Substitutions in a nanobody designed against a GNAT family N-acetyltransferase

The target is a GNAT family N-acetyltransferase from Alteromonadales, possibly a single domain of it: MKTISPSVATYNELRKKVGWGNTSPEQAKTALNNSLFHVIAISNEEVIGMARVIGDGAMFFYIQDLVVDPSFQRKGVGGMLMQKIESYLVKSALPGVTIGLLSAKGKENFYQRYGYNVRDGSLLGLGMCKFIE

The starting binder is a nanobody: QVQLVESGGGMVQPGGSLRLSCAASGFIFDDSVTSWVRRAPGKGPEWVSTIIQDIGLISYADSVKGRFTISRDNAKNTLYLQMNSLKPEDTALYYCATYDPDDEDEEEHWGQGTQVTVSS

In silico complex, binder last:
Amino acid sequence: MKTISPSVATYNELRKKVGWGNTSPEQAKTALNNSLFHVIAISNEEVIGMARVIGDGAMFFYIQDLVVDPSFQRKGVGGMLMQKIESYLVKSALPGVTIGLLSAKGKENFYQRYGYNVRDGSLLGLGMCKFIE
Amino acid sequence: QVQLVESGGGMVQPGGSLRLSCAASGFIFDDSVTSWVRRAPGKGPEWVSTIIQDIGLISYADSVKGRFTISRDNAKNTLYLQMNSLKPEDTALYYCATYDPDDEDEEEHWGQGTQVTVSS
């Protein structure tokens, strides 16, 4: 485990492997440079997982790109990545901060173990997103 | 039935060492993800270390990195935590925990903990 950014090439390769598609190298470089925190999982000198935190560093944090190489899924790598993210957030996110994410379909229980609430529209509104095509 | 029994805790002076053990039974230990978690007086649980033995992946909390070493002996179904250069802030109840990574709805299983006290 290392708390460093993946390369642009590694970032795009992992996203492609999980079906998220590629971004241009320029856009990926900007995204990685603007992140607050990075973590990568390395096995046998290969990056097999990554995650990052974006936000303003003060009021709002967002967990993004928690990705594990399909050949290494269901082995606890996602949990290791998340533990490093949570350790960073404990140091960085003071009371009153909002930490957000959008879960992949069927992965909501994974995040709920770390105290993330599903917003079902009863007390607070649902999450909203827009995809730019 | 999953059972986890921690041992090896005790009282030690600052700078001392302890080795914790966690004996596991009632599940397939070799495939499990195993962790150490601690709870200091008046605080919530703090993750310490995790090992995924079959891919050689180990992770530590920053507060213990370089001082603590997690390891496993799959033949004995035992998880270890070697704790060196102990500090008063390491005083806590230490738990081992496990879960099956193939069952995302499976609850984590915890032992009852072993007390580590670091004081002069």
């Amino acid at each position: 485990m290392k708390t460093i950014s993946p390369s642009v090439a590694t970032y795009n390769e992992l996203r492609k492997k999980v079906g998220w598609g590629n971004t241009s190298p320029e856009q990926a470089k900007t995204a990685l440079n603007n992140s607050l925190f990075h973590v990568i999982a390395i096995s046998n000198e290969e990056v097999i997982g990554m995650a990052r935190v974006i936000g303003d560093g003060a009021m709002f944090f967002y967990i993004q790109d928690l990705v594990v190489d399909p050949s290494f899924q269901r082995k606890g790598v996602g949990g290791m990545l998340m533990q490093k993210i949570e350790s960073y957030l404990v140091k960085s996110a003071l009371p009153g901060v909002t930490i957000g994410l959008l879960s992949a379909k069927g992965k909501e229980n994974f995040y709920q173990r770390y105290g993330y609430n599903v917003r079902d529209g009863s007390l607070l509104g649902l999450g909203m997103c827009k995809f730019i095509e | 039935q999953v059972q986890l029994v921690e041992s090896g805790g005790g009282m030690v002076q600052p700078g001392g060492s302890l080795r914790l053990s966690c004996a596991a039974s009632g599940f397939i230990f070799d495939d499990s993800v195993t962790s150490w978690v601690r709870r200091a007086p008046g605080k919530g649980p703090e993750w310490v270390s995790t090992i995924i033995q079959d891919i050689g992946l180990i992770s530590y909390a920053d507060s213990v990195k370089g001082r603590f070493t997690i390891s496993r002996d799959n033949a004995k179904n035992t998880l270890y935590l070697q704790m060196n250069s102990l500090k008063p802030e390491d005083t806590a109840l230490y738990y081992c925990a496990t879960y099956d990574p193939d069952d995302e709805d499976e609850e984590e299983h915890w032992g009852q903990g072993t007390q580590v006290t670091v004081s002069s």

All structures and outcomes here are computed, so statements about binding describe the quality of a predicted interface and rest on no experiment. Residues are numbered sequentially along each chain, without an antibody numbering scheme.

The site has a hydrophobic centre, formed by target F72, G76, V77, M80 and M1 where a loop runs into a helix, and a basic rim that includes R74, K75, K84, K91 and R113. In the starting model, the binder's CDR2 covers the centre with I52, I55 and L57. Its framework D62 pairs with target K84 and K91, while its acidic CDR3 lies along target R74 and reaches K107 and R113. Each trial is compared with the parent sequence, the best design up to that point.

Trial 1 makes I51L in CDR2, and the design ranks lower. Binder I51 only grazes target M80, and with leucine there the complex cannot be placed reliably. So marginal a contact does not explain the loss, though moving the side-chain branch may disturb how CDR2 is supported. I51 stays.

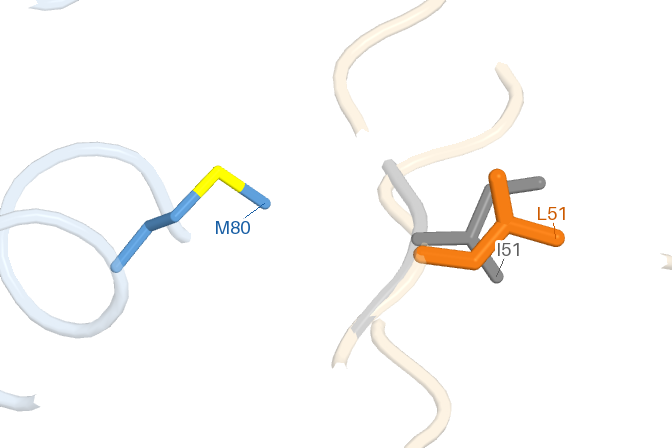
Binder substitution I51L is shown near target M80, with the old side chain gray, the new one orange and the target's residues blue. Throughout, dashed lines are the polar contacts of just the one model drawn; a bond that most other predictions lack is treated as absent in the text.

Trial 2 combines I55L in CDR2 with E104D in CDR3 and is predicted to improve binding. Like the isoleucine, L55 makes a backbone hydrogen bond to target S43 and rests against F72 and K75. The larger change is in CDR3: E104 had a salt bridge to target K107 and a backbone hydrogen bond to R113, whereas the shorter D104 pairs with R74, and binder E106 gains a salt bridge to R113. Meanwhile, binder I52 and D54 lose their contacts with target K75, and binder L57 comes off target M1. The new charge pairing may outweigh those losses, but neither substitution can be credited alone. Both enter the parent sequence.

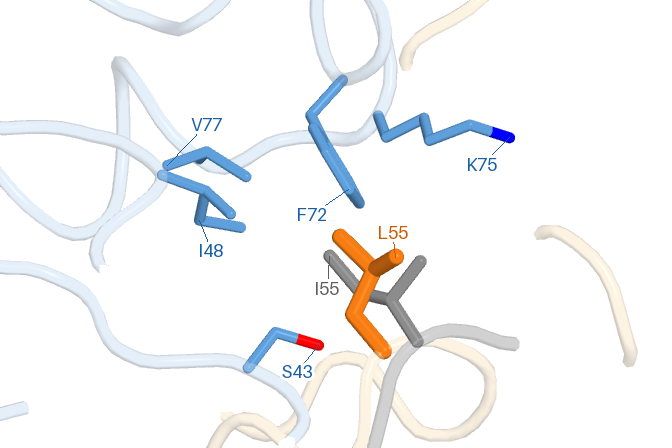
Binder substitution I55L is shown with target S43, I48, F72, K75 and V77.

In trial 3, T34M in CDR1 and D102E in CDR3 together rank far lower. T34 has no steady contact with the target, while D102 makes a backbone hydrogen bond to target R74. The variant has no dependable binding geometry. Glutamate keeps the charge, so its extra length may be the trouble, or methionine may disturb the nanobody's own packing. Neither is kept.

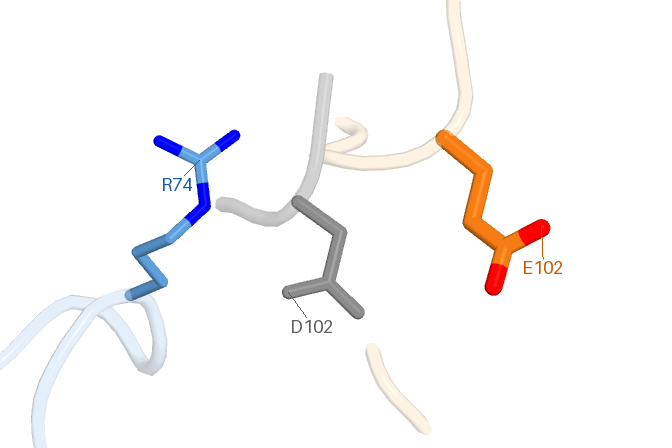
D102E is shown beside target R74, with the variant laid onto the earlier design's pose.

Trial 4 pairs V33D in CDR1 with S59Y in CDR2 and is predicted to impair binding severely. V33 brushes target K75 and G76, and S59 lies against target M1. After the change, the binder's position is uncertain. Aspartate might pay for losing water at the edge of the hydrophobic patch, despite the nearby lysine, and tyrosine might crowd the space that serine fills. The parent sequence stands.

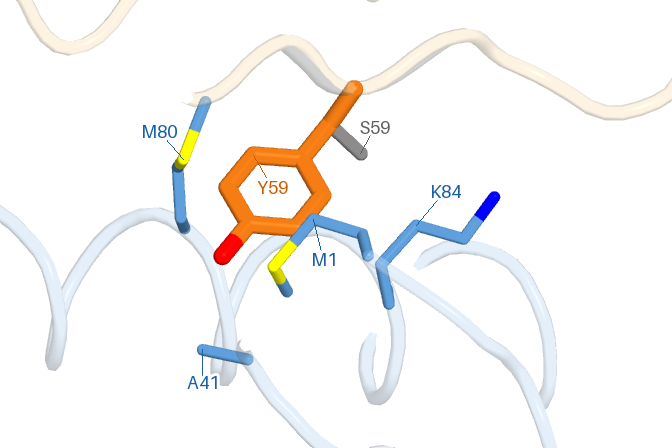
S59Y is overlaid on the earlier design's pose, with target M1, A41, M80 and K84.

Trial 5, P101N in CDR3, ranks far lower. The proline sits against target R74 and K75, and the asparagine variant finds no convincing placement. Proline offers a nonpolar ring to the aliphatic stems of these basic residues and restricts the backbone just before binder D102. Asparagine does neither, which plausibly accounts for the loss. P101 is retained.

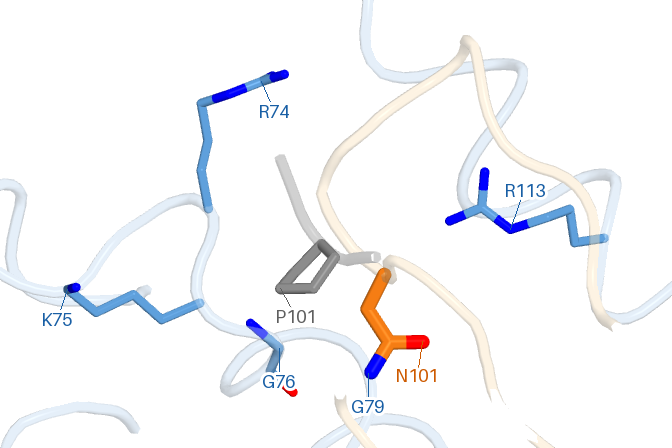
P101N is superimposed on the earlier design's pose, among target R74, K75, G76, G79 and R113.

Trial 6 introduces S32Y in CDR1, which is predicted to boost binding. Neither the serine nor the tyrosine holds a steady contact with the target, so the contacts do not explain the gain. An effect on the binder's own loops is possible. Y32 is carried forward.

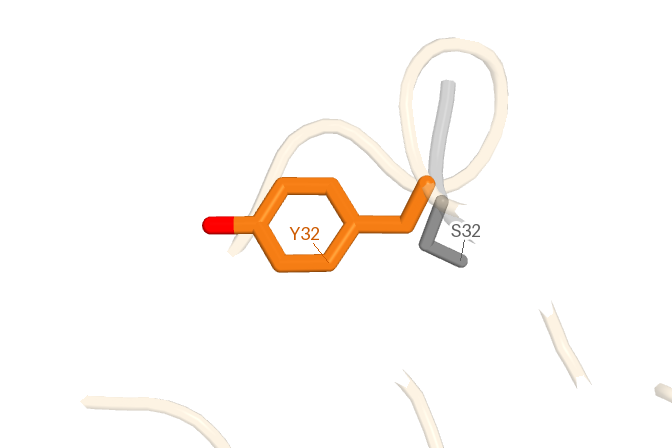
Binder substitution S32Y is shown with no target residue close enough to be drawn.

With L55F and I58W, both in CDR2, trial 7 ranks far lower. F55 keeps the backbone hydrogen bond to target S43 and the packing against F72 and K75, and also reaches V77. W58, like I58, only skims target M1 and M80, and binder W47 gains a hydrogen bond to target Q83. Nothing in these contacts accounts for the drop. The aromatic rings may strain the fit of CDR2, and added contacts evidently need not make a better design. Both substitutions are dropped.

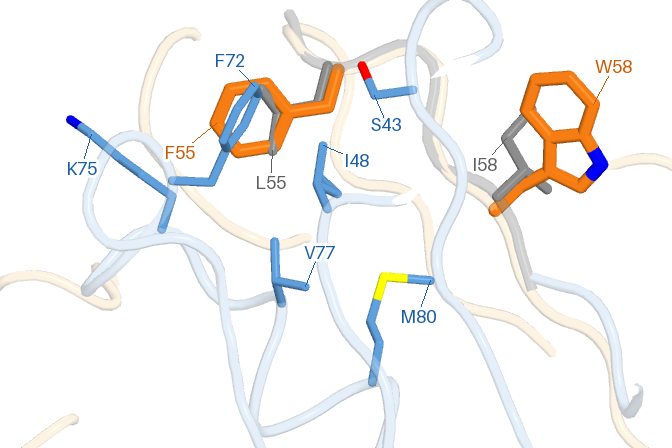
L55F and I58W are shown with target S43, I48, F72, K75, V77 and M80.

Trial 8 makes P101V and D104E in CDR3, and the pair is predicted to diminish binding sharply. Valine keeps the proline's packing against target K75 but loses R74. E104 only grazes R74 where D104 formed a salt bridge, and the bridge that binder D102 makes to R74 in the parent sequence goes too. Binder S59 gains packing against target M80. Loosening the hold on R74 is the likely cost, although the blame cannot be divided between the substitutions. P101 and D104 remain.

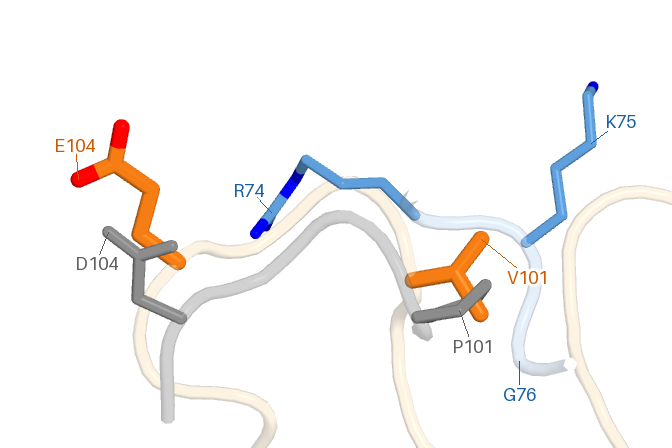
P101V and D104E are shown beside target R74, K75 and G76.

In trial 9, the single CDR2 substitution L55W ranks far lower. Leucine fits against target F72 and K75 with a backbone hydrogen bond to S43, whereas the tryptophan variant cannot be positioned with any certainty. The indole is probably too large for this corner, a reading consistent with the phenylalanine in trial 7. L55 stays.

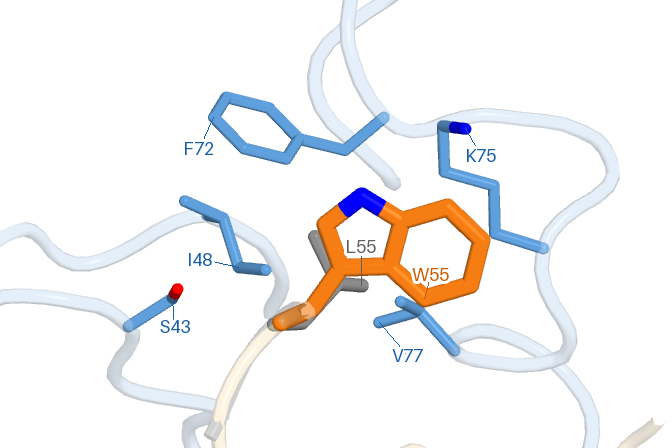
L55W is laid onto the earlier design's pose, with target S43, I48, F72, K75 and V77.

Trial 10 joins V33D in CDR1 to D104I in CDR3 and is predicted to impair binding greatly. No reliable complex emerges. Isoleucine cannot replace the salt bridge from D104 to target R74, and aspartate again puts a charge where V33 lightly meets target K75 and G76. Both designs containing V33D fare badly, but each has a second substitution that could be responsible. The parent sequence is unchanged.

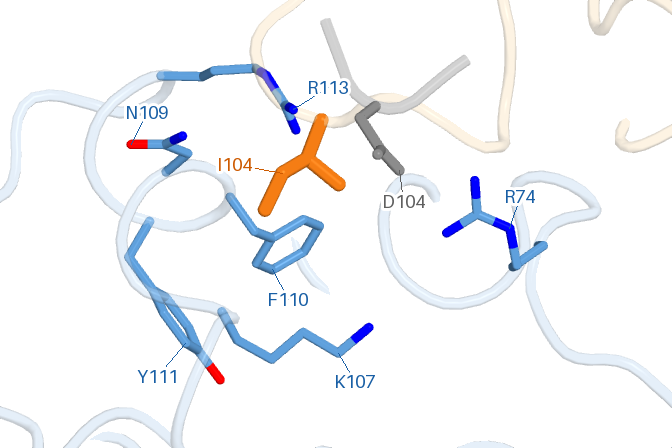
D104I is overlaid on the earlier design's pose, near target R74, K107, N109, F110, Y111 and R113.

Trial 11, I58M with S59G in CDR2, ranks about level with the parent sequence. M58 skims target M1 and M80 as isoleucine did, and G59 has only a glancing contact with them, where serine packed against M1. Binder W47 and D105 gain hydrogen bonds to target Q83 and N109, respectively, while binder E106 loses its salt bridge to R113. These shifts may offset one another, or the side chains at 58 and 59 may contribute little. Neither substitution is adopted.

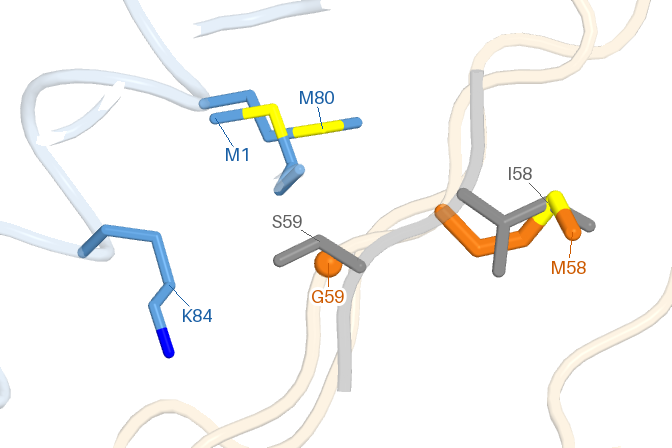
S59G and I58M are shown with target M1, M80 and K84.

Trial 12 makes V33I in CDR1 and L55I in CDR2, and the result ranks far lower. In the parent sequence, V33 lightly touches target K75 and G76 and L55 lies against F72 and K75; the variant has no well-defined placement. Since the starting design forms an interface with I55, suspicion falls on the extra bulk at 33, but the reversion could also matter in this background. Both are discarded.

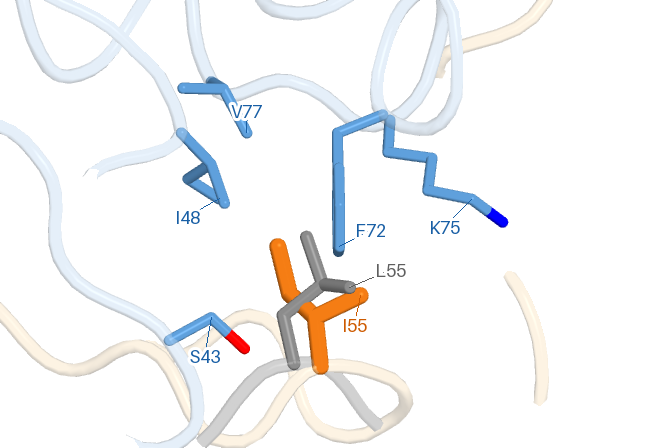
L55I is shown among target S43, I48, F72, K75 and V77.

Trial 13 reverses two CDR3 charges with E106K and E107R, and is predicted to improve binding. E106 packed against target R113 and formed a salt bridge with it. K106 keeps the packing but brings a positive charge close to target R74 and R113, and position 107 has no steady target contact before or after. These contacts do not explain the gain. One possibility is that the substitutions ease repulsion within the very acidic CDR3, though their separate effects are unknown. Both join the parent sequence.

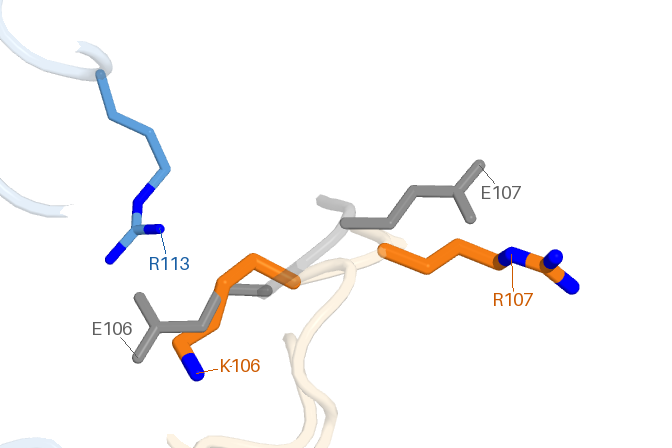
E106K and E107R are shown with target R113.

In trial 14, P101Q in CDR3 is predicted to diminish binding markedly. Glutamine keeps the contact with target K75 but loses R74, just as valine did. Binder L57 loses the packing against target M1 that it has regained in the parent sequence, and binder K106 is no longer close to R74. Relief of that repulsion does not rescue the design, which suggests again that proline holds CDR3 against R74. P101 is kept.

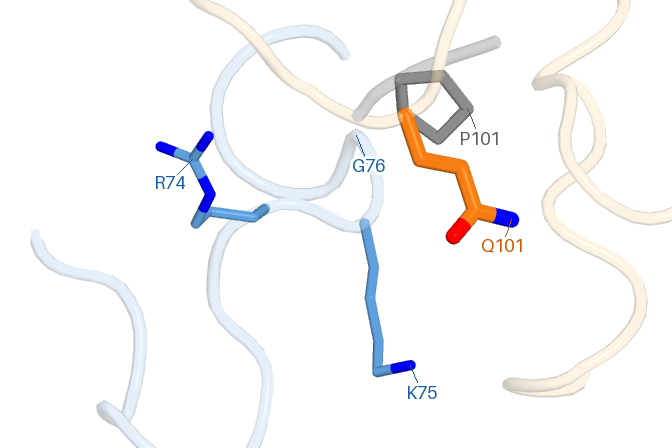
P101Q is shown next to target R74, K75 and G76.

Trial 15 combines I52Y in CDR2 with D102N in CDR3 and ranks far lower. I52 nestles against target G76, V77 and M80, while D102 holds target R74 through a backbone hydrogen bond and a salt bridge. The variant's binding mode is unresolved. Tyrosine may overfill the hydrophobic centre, and asparagine removes the charge needed for the bridge; either could suffice. Neither is carried forward.

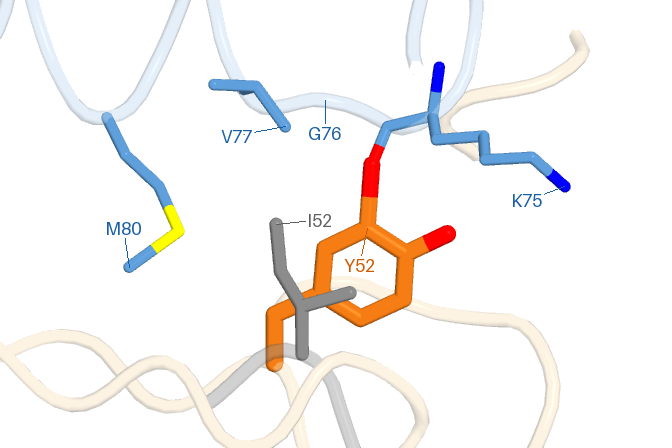
I52Y is shown with target K75, G76, V77 and M80.

Trial 16 changes the same positions with I52V and D102Y, and is predicted to impair binding heavily. The model gives no trustworthy arrangement of the two chains. Valine may leave a gap over target G76, V77 and M80, while tyrosine replaces the carboxylate beside target R74 with a bulky neutral ring. The effects cannot be separated, and the parent sequence stands.

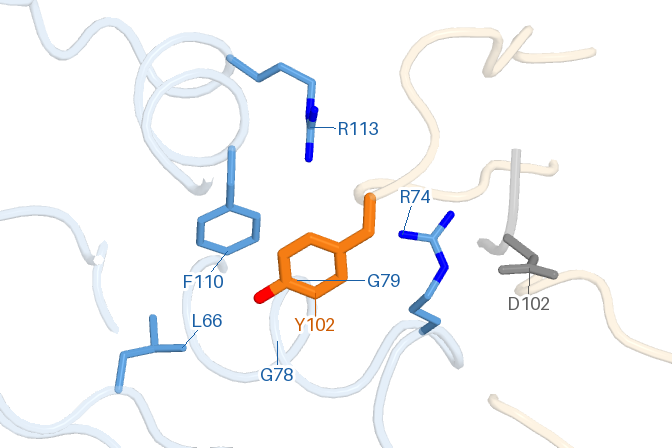
D102Y is laid onto the earlier design's pose, with target L66, R74, G78, G79, F110 and R113.

Trial 17 makes I52M alone in CDR2, and it ranks far lower. Isoleucine covers target G76, V77 and M80, but with methionine the binder has no secure position. Because methionine is also hydrophobic and similar in volume, the patch seems to need isoleucine's branched, less flexible shape. That fits the tyrosine and valine results too, although those involve a second substitution. I52 stays.

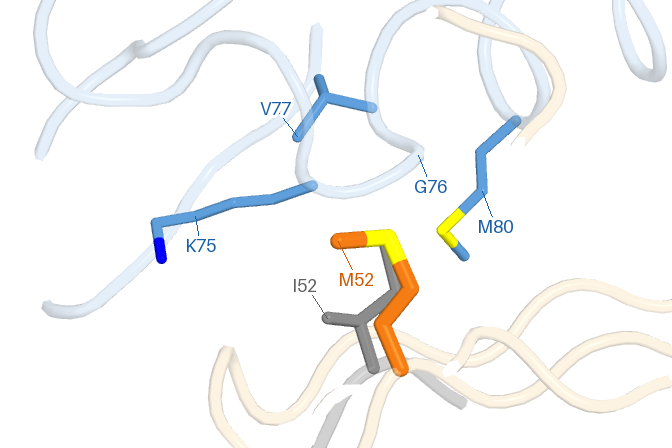
I52M is shown against target K75, G76, V77 and M80.

The best design overall is the one from trial 13, carrying S32Y, I55L, E104D, E106K and E107R. It ranks far higher than the start, and its predicted interface is well defined.

Its sequence is: QVQLVESGGGMVQPGGSLRLSCAASGFIFDDYVTSWVRRAPGKGPEWVSTIIQDLGLISYADSVKGRFTISRDNAKNTLYLQMNSLKPEDTALYYCATYDPDDDDKREHWGQGTQVTVSS

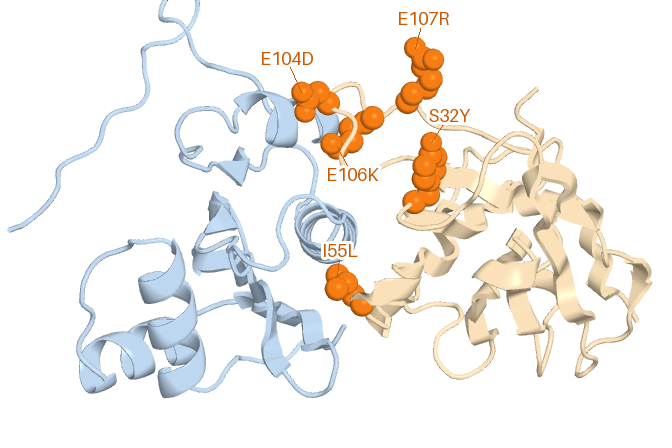
The whole final complex is shown with the target pale blue, the binder pale orange and the side chains that differ from the start as orange spheres.

Against this target, the predictions favor closely fitting aliphatic side chains in CDR2. They prefer isoleucine at binder 52, over target G76, V77 and M80, and leucine at 55, against F72 and K75 with a backbone hydrogen bond to S43. Binder L57 covers target M1, A41, V77 and M80, with binder T50 against M80, S59 against M1, and the backbone of I58 hydrogen-bonded to that of M1. The framework extends the interface, with binder W47 against target Q83 and K84 and binder Y60 making a backbone hydrogen bond to K84, though no trial varies these framework residues.

At the basic rim, the favored design has proline at binder 101, against target R74 and K75, and short acidic side chains at 102 and 104 that pair with R74. Binder D54 pairs with target K75, and binder D62 with K84 and K91. Negative charge is not needed everywhere, since basic residues at 106 and 107 are favored as a pair, and tyrosine at 32 helps without a steady contact. The predictions argue against replacing I52 or P101, against leucine at 51 and against tryptophan at 55. Less certainly, because the evidence comes from paired substitutions, they also disfavor changing V33, D102 or D104, and adding aromatic bulk at 58 or 59.